# Nanobody mutations at the interface with a DUF1971 domain-containing protein

Target, a DUF1971 domain-containing protein from Alphaproteobacteria: MLNTFPNNLVRYSETSVFNEDTVPEGLQRNHKTKPGVWAKAVVTRGSIDYILEDTPEDVLRVDAGNFALIEPEVPHHVRVTGEVTFQLEFYRAQNT

Starting nanobody (VHH): EVQLVESGGGLVQAGGSLRLSCVASGITLRLRLNAWYRQPPGNERDWVATIGVRYINYADSVKGRFTVSRDNAKNTLYLQMNSLEPEDTATYYCWDHNKDIWGQGTLVTVSS

Computed backbone of the complex, before any changes:
């Protein structure tokens, strides 16, 4: 497979696994990653909504088995409306 | 059910321009990472350009000549190719990172 993710990104961190009761309030309000930090919101049960703050009417529903790709410095939030299991994975460039 | 369909390829003279389209069905392209790749005859598939929400990047060989864009209302990914060279001859494919799916490709032939 040719490059399936922006080149030179390596996973360096992840959150604990969240459910509908444990998802941090901060993820559900306007926030962004630091410069150079990409993330995947990986859903294994249920779904989340991924919403950009500058186009909040465009909602991306992310179902189990899929992920939302979160780009550096893009203001967004996650919305949880039912039962869910998901985790954030964090990526940055390896400088090679 | 999920499909990416490229179009707009054809024969063009060196120095010319061409715009490729990739229409998605069964998925919505907005908020995703999408890319164009190309496969020159007898060679492997090479990366051309990537577009996300704010991320845009190009292979060095096409910078300044190619522009990737996306029309969310039409669910369509575009590649504007200017100042075409014979080395740009290839089958061009669009790709969706989130589903890891490819179109069937559209052939671009650049003659001198």
């Amino acid at each position: 497979m040719l490059n399936t993710f922006p080149n030179n990104l390596v996973r360096y961190s992840e959150t604990s696994v969240f459910n509908e009761d444990t998802v941090p309030e901060g993820l559900q309000r306007n926030h962004k990653t630091k410069p150079g930090v990409w993330a995947k919101a990986v859903v294994t049960r249920g779904s989340i909504d991924y919403i950009l703050e500058d186009t909040p009417e465009d909602v991306l529903r992310v179902d189990a088995g899929n992920f939302a790709l979160i780009e550096p410095e893009v203001p967004h939030h996650v919305r949880v409306t039912g039962e869910v299991t998901f985790q954030l994975e964090f990526y940055r460039a390896q400088n090679t | 059910e999920v499909q990416l369909v490229e179009s707009g390829g054809g024969l063009v003279q060196a120095g010319g321009s061409l715009r490729l389209s990739c229409v998605a069905s069964g998925i919505t392209l907005r908020l995703r990472l999408n890319a164009w790749y190309r496969q020159p005859p007898g060679n492997e598939r090479d990366w051309v350009a990537t577009i996300g929400v704010r991320y845009i990047n190009y292979a060095d060989s096409v910078k300044g000549r190619f522009t990737v864009s996306r029309d969310n209302a039409k669910n369509t990914l575009y590649l504007q190719m200017n100042s075409l060279e014979p080395e740009d001859t290839a089958t061009y494919y669009c790709w969706d990172h989130n589903k890891d799916i490819w179109g069937q490709g559209t052939l671009v032939t650049v003659s001198s």

The site combines a largely hydrophobic strand surface (target W38, L52, L60, F67 and L69) with loops carrying target F5, P6, D58, E71 and V74. The binder meets it with all three CDRs and some framework. Numbering is sequential along each chain and follows no antibody scheme.

Nothing here is measured in the lab: the structures and the outcomes are all computed. Each candidate is built from, and compared with, the parent sequence, meaning the best design up to that point. Mutations are always in the binder.

## CDR1 and CDR2 around target L52, W38 and E71

In the L31Y+L33I variant, predicted recognition of the target is poorer. Both leucines are in CDR1, where L31 rests against target L52 and L60, and L33 against target P6, W38 and L69. The variant cannot be placed reliably on the target. A larger, polar-tipped ring or a beta-branched side chain could disturb this greasy surface, but the two effects cannot be separated.

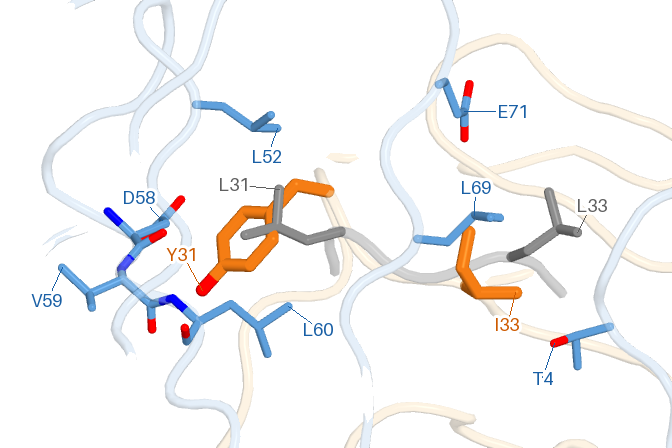
L31Y+L33I near target L52, L60 and L69, with old side chains in gray, new ones in orange and target residues in blue. In every panel, a dashed line is a polar contact in that particular model; some don't hold up in repeat predictions, and the text doesn't count them.

For the binder in complex with the target, V53R is predicted to be a strongly affinity-reducing change. V53, in CDR2, sits against target L52 and E71 and hydrogen-bonds to E71 through its backbone. With arginine, no convincing binding arrangement emerges. Although a glutamate is nearby, the spot probably suits a compact nonpolar group better than a long charged one.

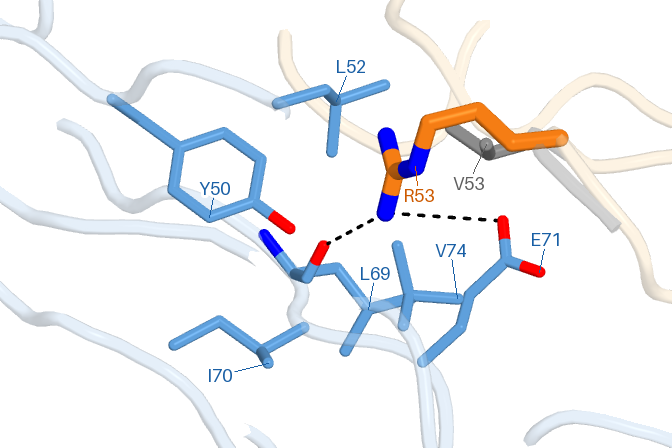
V53R among target L52, E71 and V74.

Summary for R54I: a predicted setback. In this CDR2 position, isoleucine keeps both the backbone hydrogen bond to target E71 and the packing on target V74, so the contacts do not explain the loss. A long, positive side chain may simply be better suited to this acidic loop.

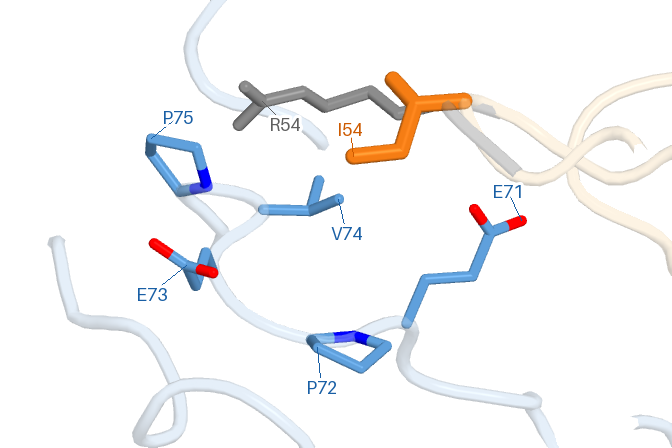
R54I beside target E71, E73 and V74.

If you make G52L+V53R in this binder, predicted binding goes down sharply. G52, in CDR2, only grazes target E71, while V53 lies against target L52 and E71. The variant's placement is uncertain. Since V53R alone is already very costly, this says little about leucine at binder position 52.

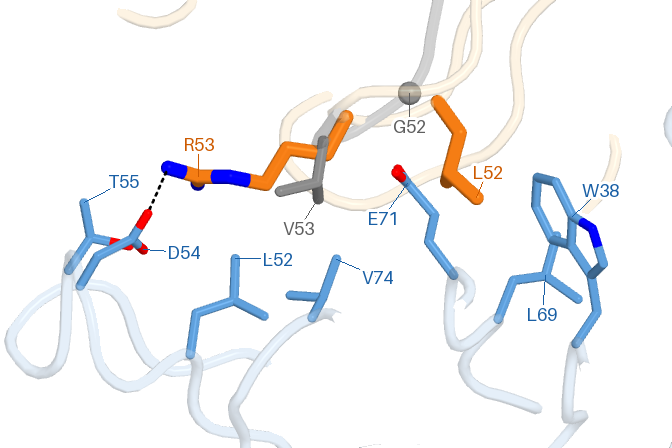
G52L+V53R near target W38, L52 and E71.

The Y55V+N98L variant's predicted binding underperforms the parent sequence. Y55 in CDR2 leans on target W38 and makes a backbone hydrogen bond to target E71, and N98 in CDR3 touches target F67. No dependable complex is found. Valine may be too short to reach the tryptophan, though N98L could also be responsible.

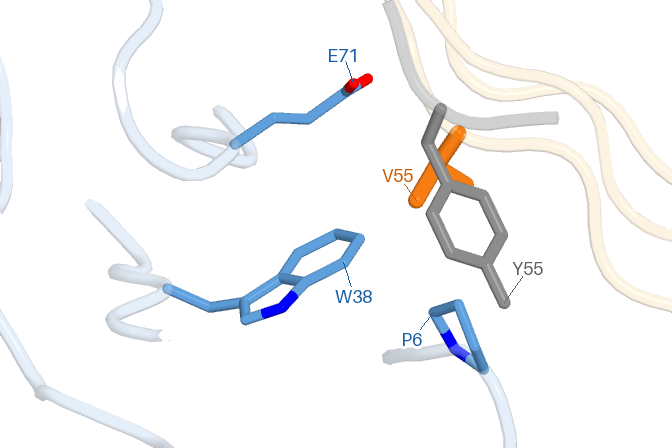
Y55V with target P6, W38 and E71.

In the G52T+Y55F variant, predicted recognition is much poorer. Phenylalanine retains the ring that meets target W38 and drops only the hydroxyl, while threonine adds a branched side chain where glycine skims target E71. The binding geometry is unresolved. Crowding or backbone strain from the threonine is plausible but unproven.

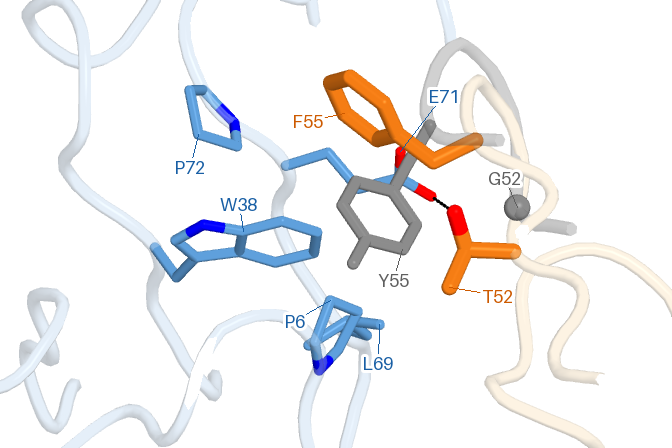
G52T+Y55F near target W38, L69 and E71.

L33Y+G52T is expected to be a strongly affinity-reducing change. Tyrosine replaces the leucine nestled among target P6, W38 and L69, and threonine again replaces the glycine near target E71. No trustworthy complex results. G52T is shared with the previous candidate, which makes it a suspect, but the tyrosine may also overfill its space.

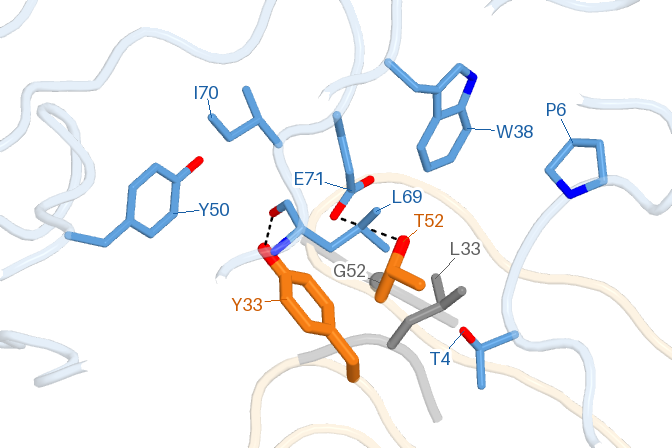
L33Y+G52T near target P6, W38, L69 and E71.

## CDR3 and its partners across the strand surface

Summary for R54K+H97Y: a predicted improvement. Lysine keeps the arginine's charge, its backbone hydrogen bond to target E71 and its contact with target V74. In CDR3, H97 lies on target F67 and L69, whereas Y97 reaches target P6, K40 and L69. The larger ring is a plausible source of the gain, although neither mutation is tested alone. This candidate becomes the parent sequence.

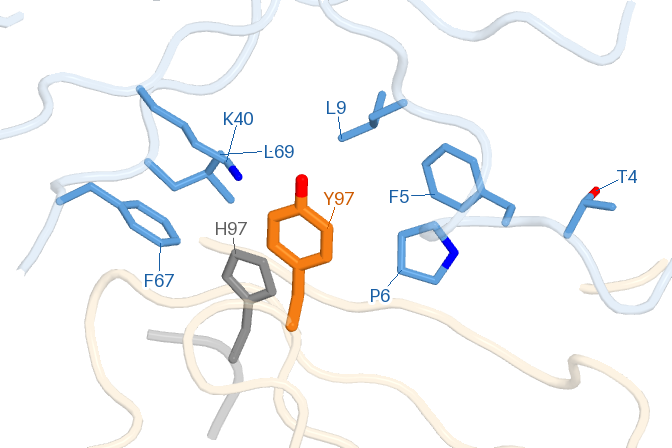
H97Y among target P6, K40, F67 and L69.

If you make L31Y+L33R in this binder, predicted binding falls steeply. In the parent sequence, L31 contacts target L52 and L60, and L33 contacts target P6 and L69. The variant has no well-defined position on the target. Burying arginine among nonpolar residues is likely to be costly, but L31Y has now appeared in two unfavorable pairs and may contribute.

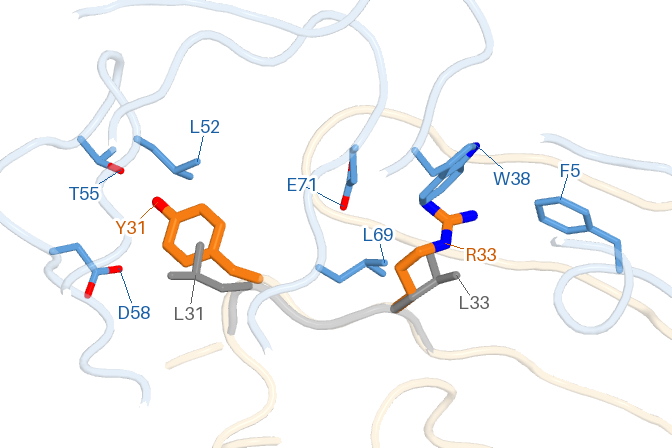
L31Y+L33R laid onto the earlier design's pose, near target W38, L52 and L69.

The Y97A+N98D variant's predicted binding falls far below that of the parent sequence. Alanine gives up the tyrosine's packing on target P6, K40 and L69 and makes no lasting contact of its own. Aspartate still touches target F67, and binder K54 gains a salt bridge to target D54. Losing the ring probably outweighs that gain, though a negative charge beside a phenylalanine may hurt too.

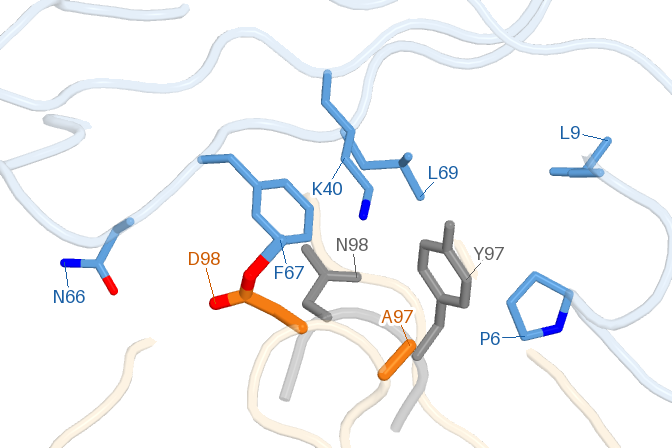
Y97A+N98D near target P6, K40, F67 and L69.

## CDR2 at the target's N-terminal loop and E71

In the T50F variant, predicted recognition is better. Threonine, at the start of CDR2, contacts target F5, and phenylalanine covers both F5 and P6. Aromatic rings pack well against other aromatics and against proline, so the added nonpolar contact is a reasonable explanation. Here the gain belongs to a single mutation, and T50F joins the parent sequence.

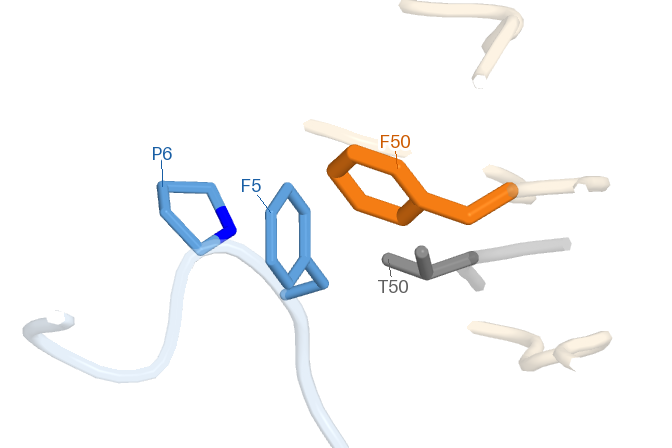
T50F against target F5 and P6.

G52N is predicted to be an affinity-neutral change. Asparagine turns the glycine's glancing contact with target E71 into a hydrogen bond. Binder Y55 now packs on that glutamate while binder V53 stops doing so, and binder N98 gains a hydrogen bond to the backbone of target F67. These exchanges appear to cancel. The position can evidently hold a side chain, but the parent sequence keeps glycine.

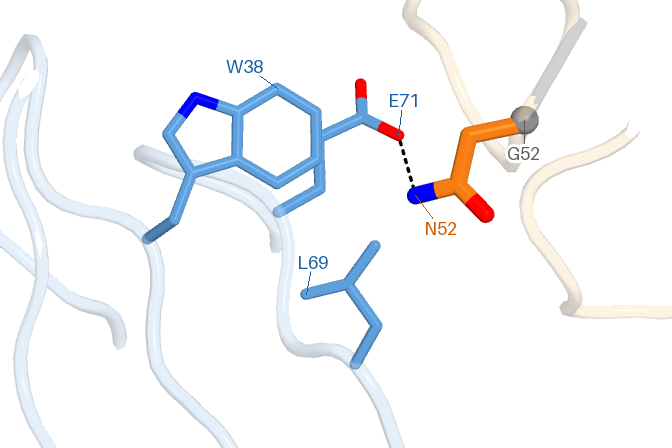
G52N near target W38, L69 and E71.

## The flanks of the site, from target D58 to F67

Summary for L31F+D100N: a predicted improvement. F31 keeps the leucine's contacts with target L52 and L60 and extends to target Y50, D58 and V59. Binder L33 also regains contact with target W38. In exchange, binder R30 loses its packing on target D58 and its hydrogen bond to the target V59 backbone, and binder Y97 loses a hydrogen bond to target K40.

Binder position 100, in CDR3, has no persistent target contact before or after. The broader packing of F31 is therefore the likelier cause, though removing a negative charge could help indirectly. Both mutations enter the parent sequence.

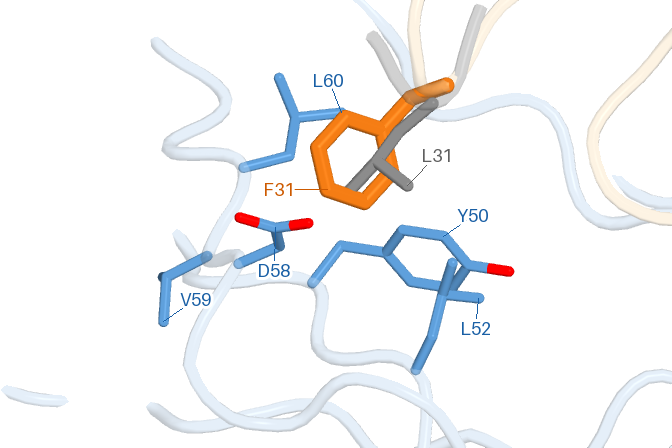
L31F among target Y50, L52, D58, V59 and L60.

If you make F31H+Y97L in this binder, predicted binding drops a long way. H31 hydrogen-bonds to target T55 and D58 and still touches target L52, but leaves target Y50, V59 and L60. L97 keeps target L69 and trades target K40 for F67. The whole binder shifts: its F50 picks up target W38 and its Y55 target E71 and P72, while its L33 loses target P6 and W38 and its V53 stops packing on target E71. The new contacts seem a poor substitute for the original nonpolar fit.

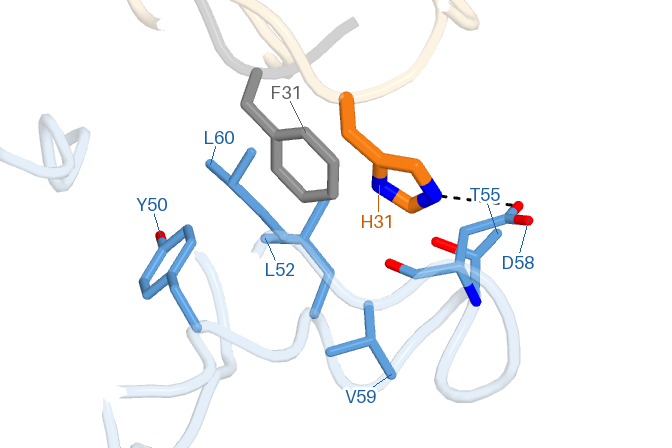
F31H near target L52, T55, D58 and L60.

The F31D+Y97F variant's predicted binding trails the parent sequence by a wide margin. Aspartate puts a negative charge where the ring lies on target Y50, L52 and L60, close to the acidic target D58. Y97F removes only the hydroxyl from the ring on target K40 and L69. No credible complex is obtained. F31D is the more drastic change chemically, but it is not isolated.

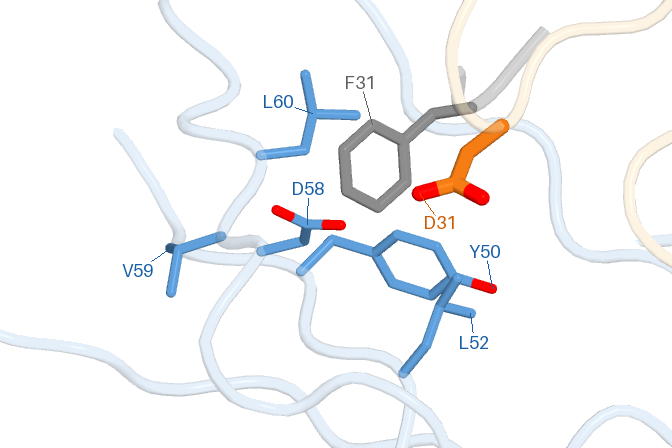
F31D laid onto the earlier design's pose, near target L52, D58 and L60.

In the R30K+Y55R variant, predicted recognition is poorer. In CDR1, R30 by now only brushes target D58, whereas K30 forms a salt bridge with it and hydrogen-bonds to target T55. R55 keeps the backbone hydrogen bond to target E71, adds salt bridges to target E71 and E73, and engages target P72, but abandons the tyrosine's packing on target F5 and W38. Binder F31 loses target V59, and binder V53 swaps its packing from target E71 to V74. Salt bridges must compete with water, and these apparently do not repay the lost aromatic packing.

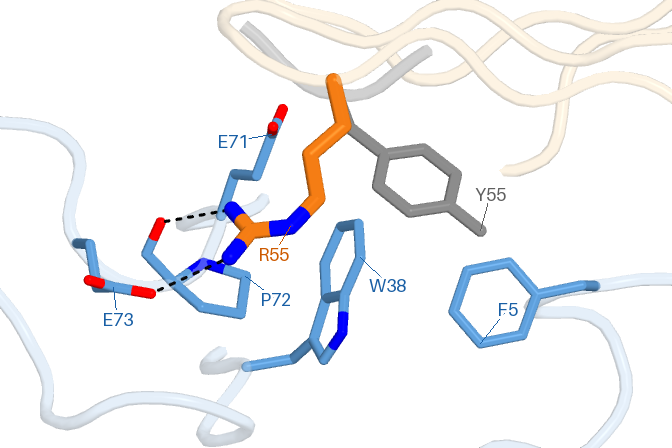
R30K+Y55R at its Y55R mutation, with target F5, W38, E71 and E73.

N98Y is predicted to be a strongly affinity-reducing change. Tyrosine keeps the asparagine's contact with target F67, adds target L69 and hydrogen-bonds to that leucine's backbone. Binder Y97 gains contact with target F67 and a hydrogen bond to target K40, while binder L33 loses target W38. The contacts do not readily account for so large a drop, though the extra bulk may unseat the binder slightly.

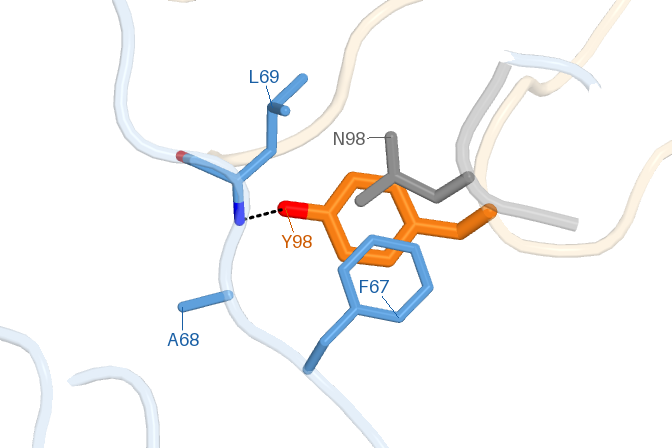
N98Y beside target F67, A68 and L69.

## What this target wants from a binder

The best design overall comes from the L31F+D100N candidate and carries L31F+T50F+R54K+H97Y+D100N. It is predicted to bind far better than the starting nanobody, and its interface is modelled with confidence.

Final sequence: EVQLVESGGGLVQAGGSLRLSCVASGITLRFRLNAWYRQPPGNERDWVAFIGVKYINYADSVKGRFTVSRDNAKNTLYLQMNSLEPEDTATYYCWDYNKNIWGQGTLVTVSS

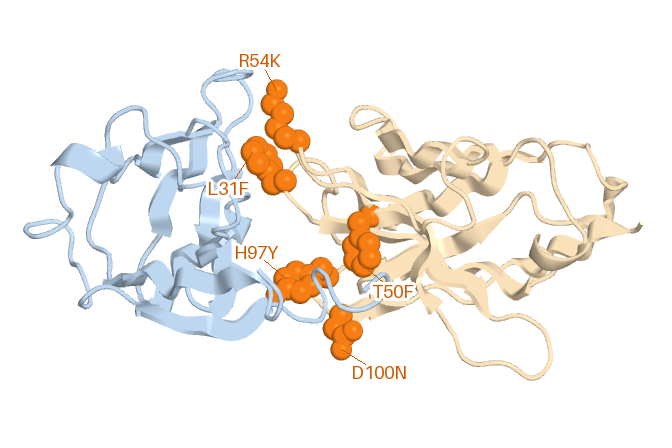
The final complex, with the target in pale blue, the binder in pale orange and side chains that differ from the start as orange spheres.

The predictions favor broad nonpolar packing, much of it aromatic. That means binder F31 on the patch around target Y50, L52 and L60, binder F50 on target F5 and P6, binder Y55 on target F5 and W38, and binder Y97 on target K40 and L69. Of these, only F50 is supported by a single-mutation comparison.

Between the rings, the predictions favor aliphatic side chains: binder L33 against target P6, W38 and L69, and binder V53 against target L52. The backbone of binder residues 53 to 55 holds target E71. Binder position 54 appears to prefer a long basic residue, position 52 accepts glycine or asparagine, and position 98 does better with asparagine than with tyrosine.

The predictions argue against arginine at binder position 53 and, less directly, against charge at binder positions 31 and 33, threonine at 52, and removing the ring at 55 or 97. Extra hydrogen bonds and salt bridges are not enough here to raise predicted affinity, especially when they come at the expense of nonpolar packing.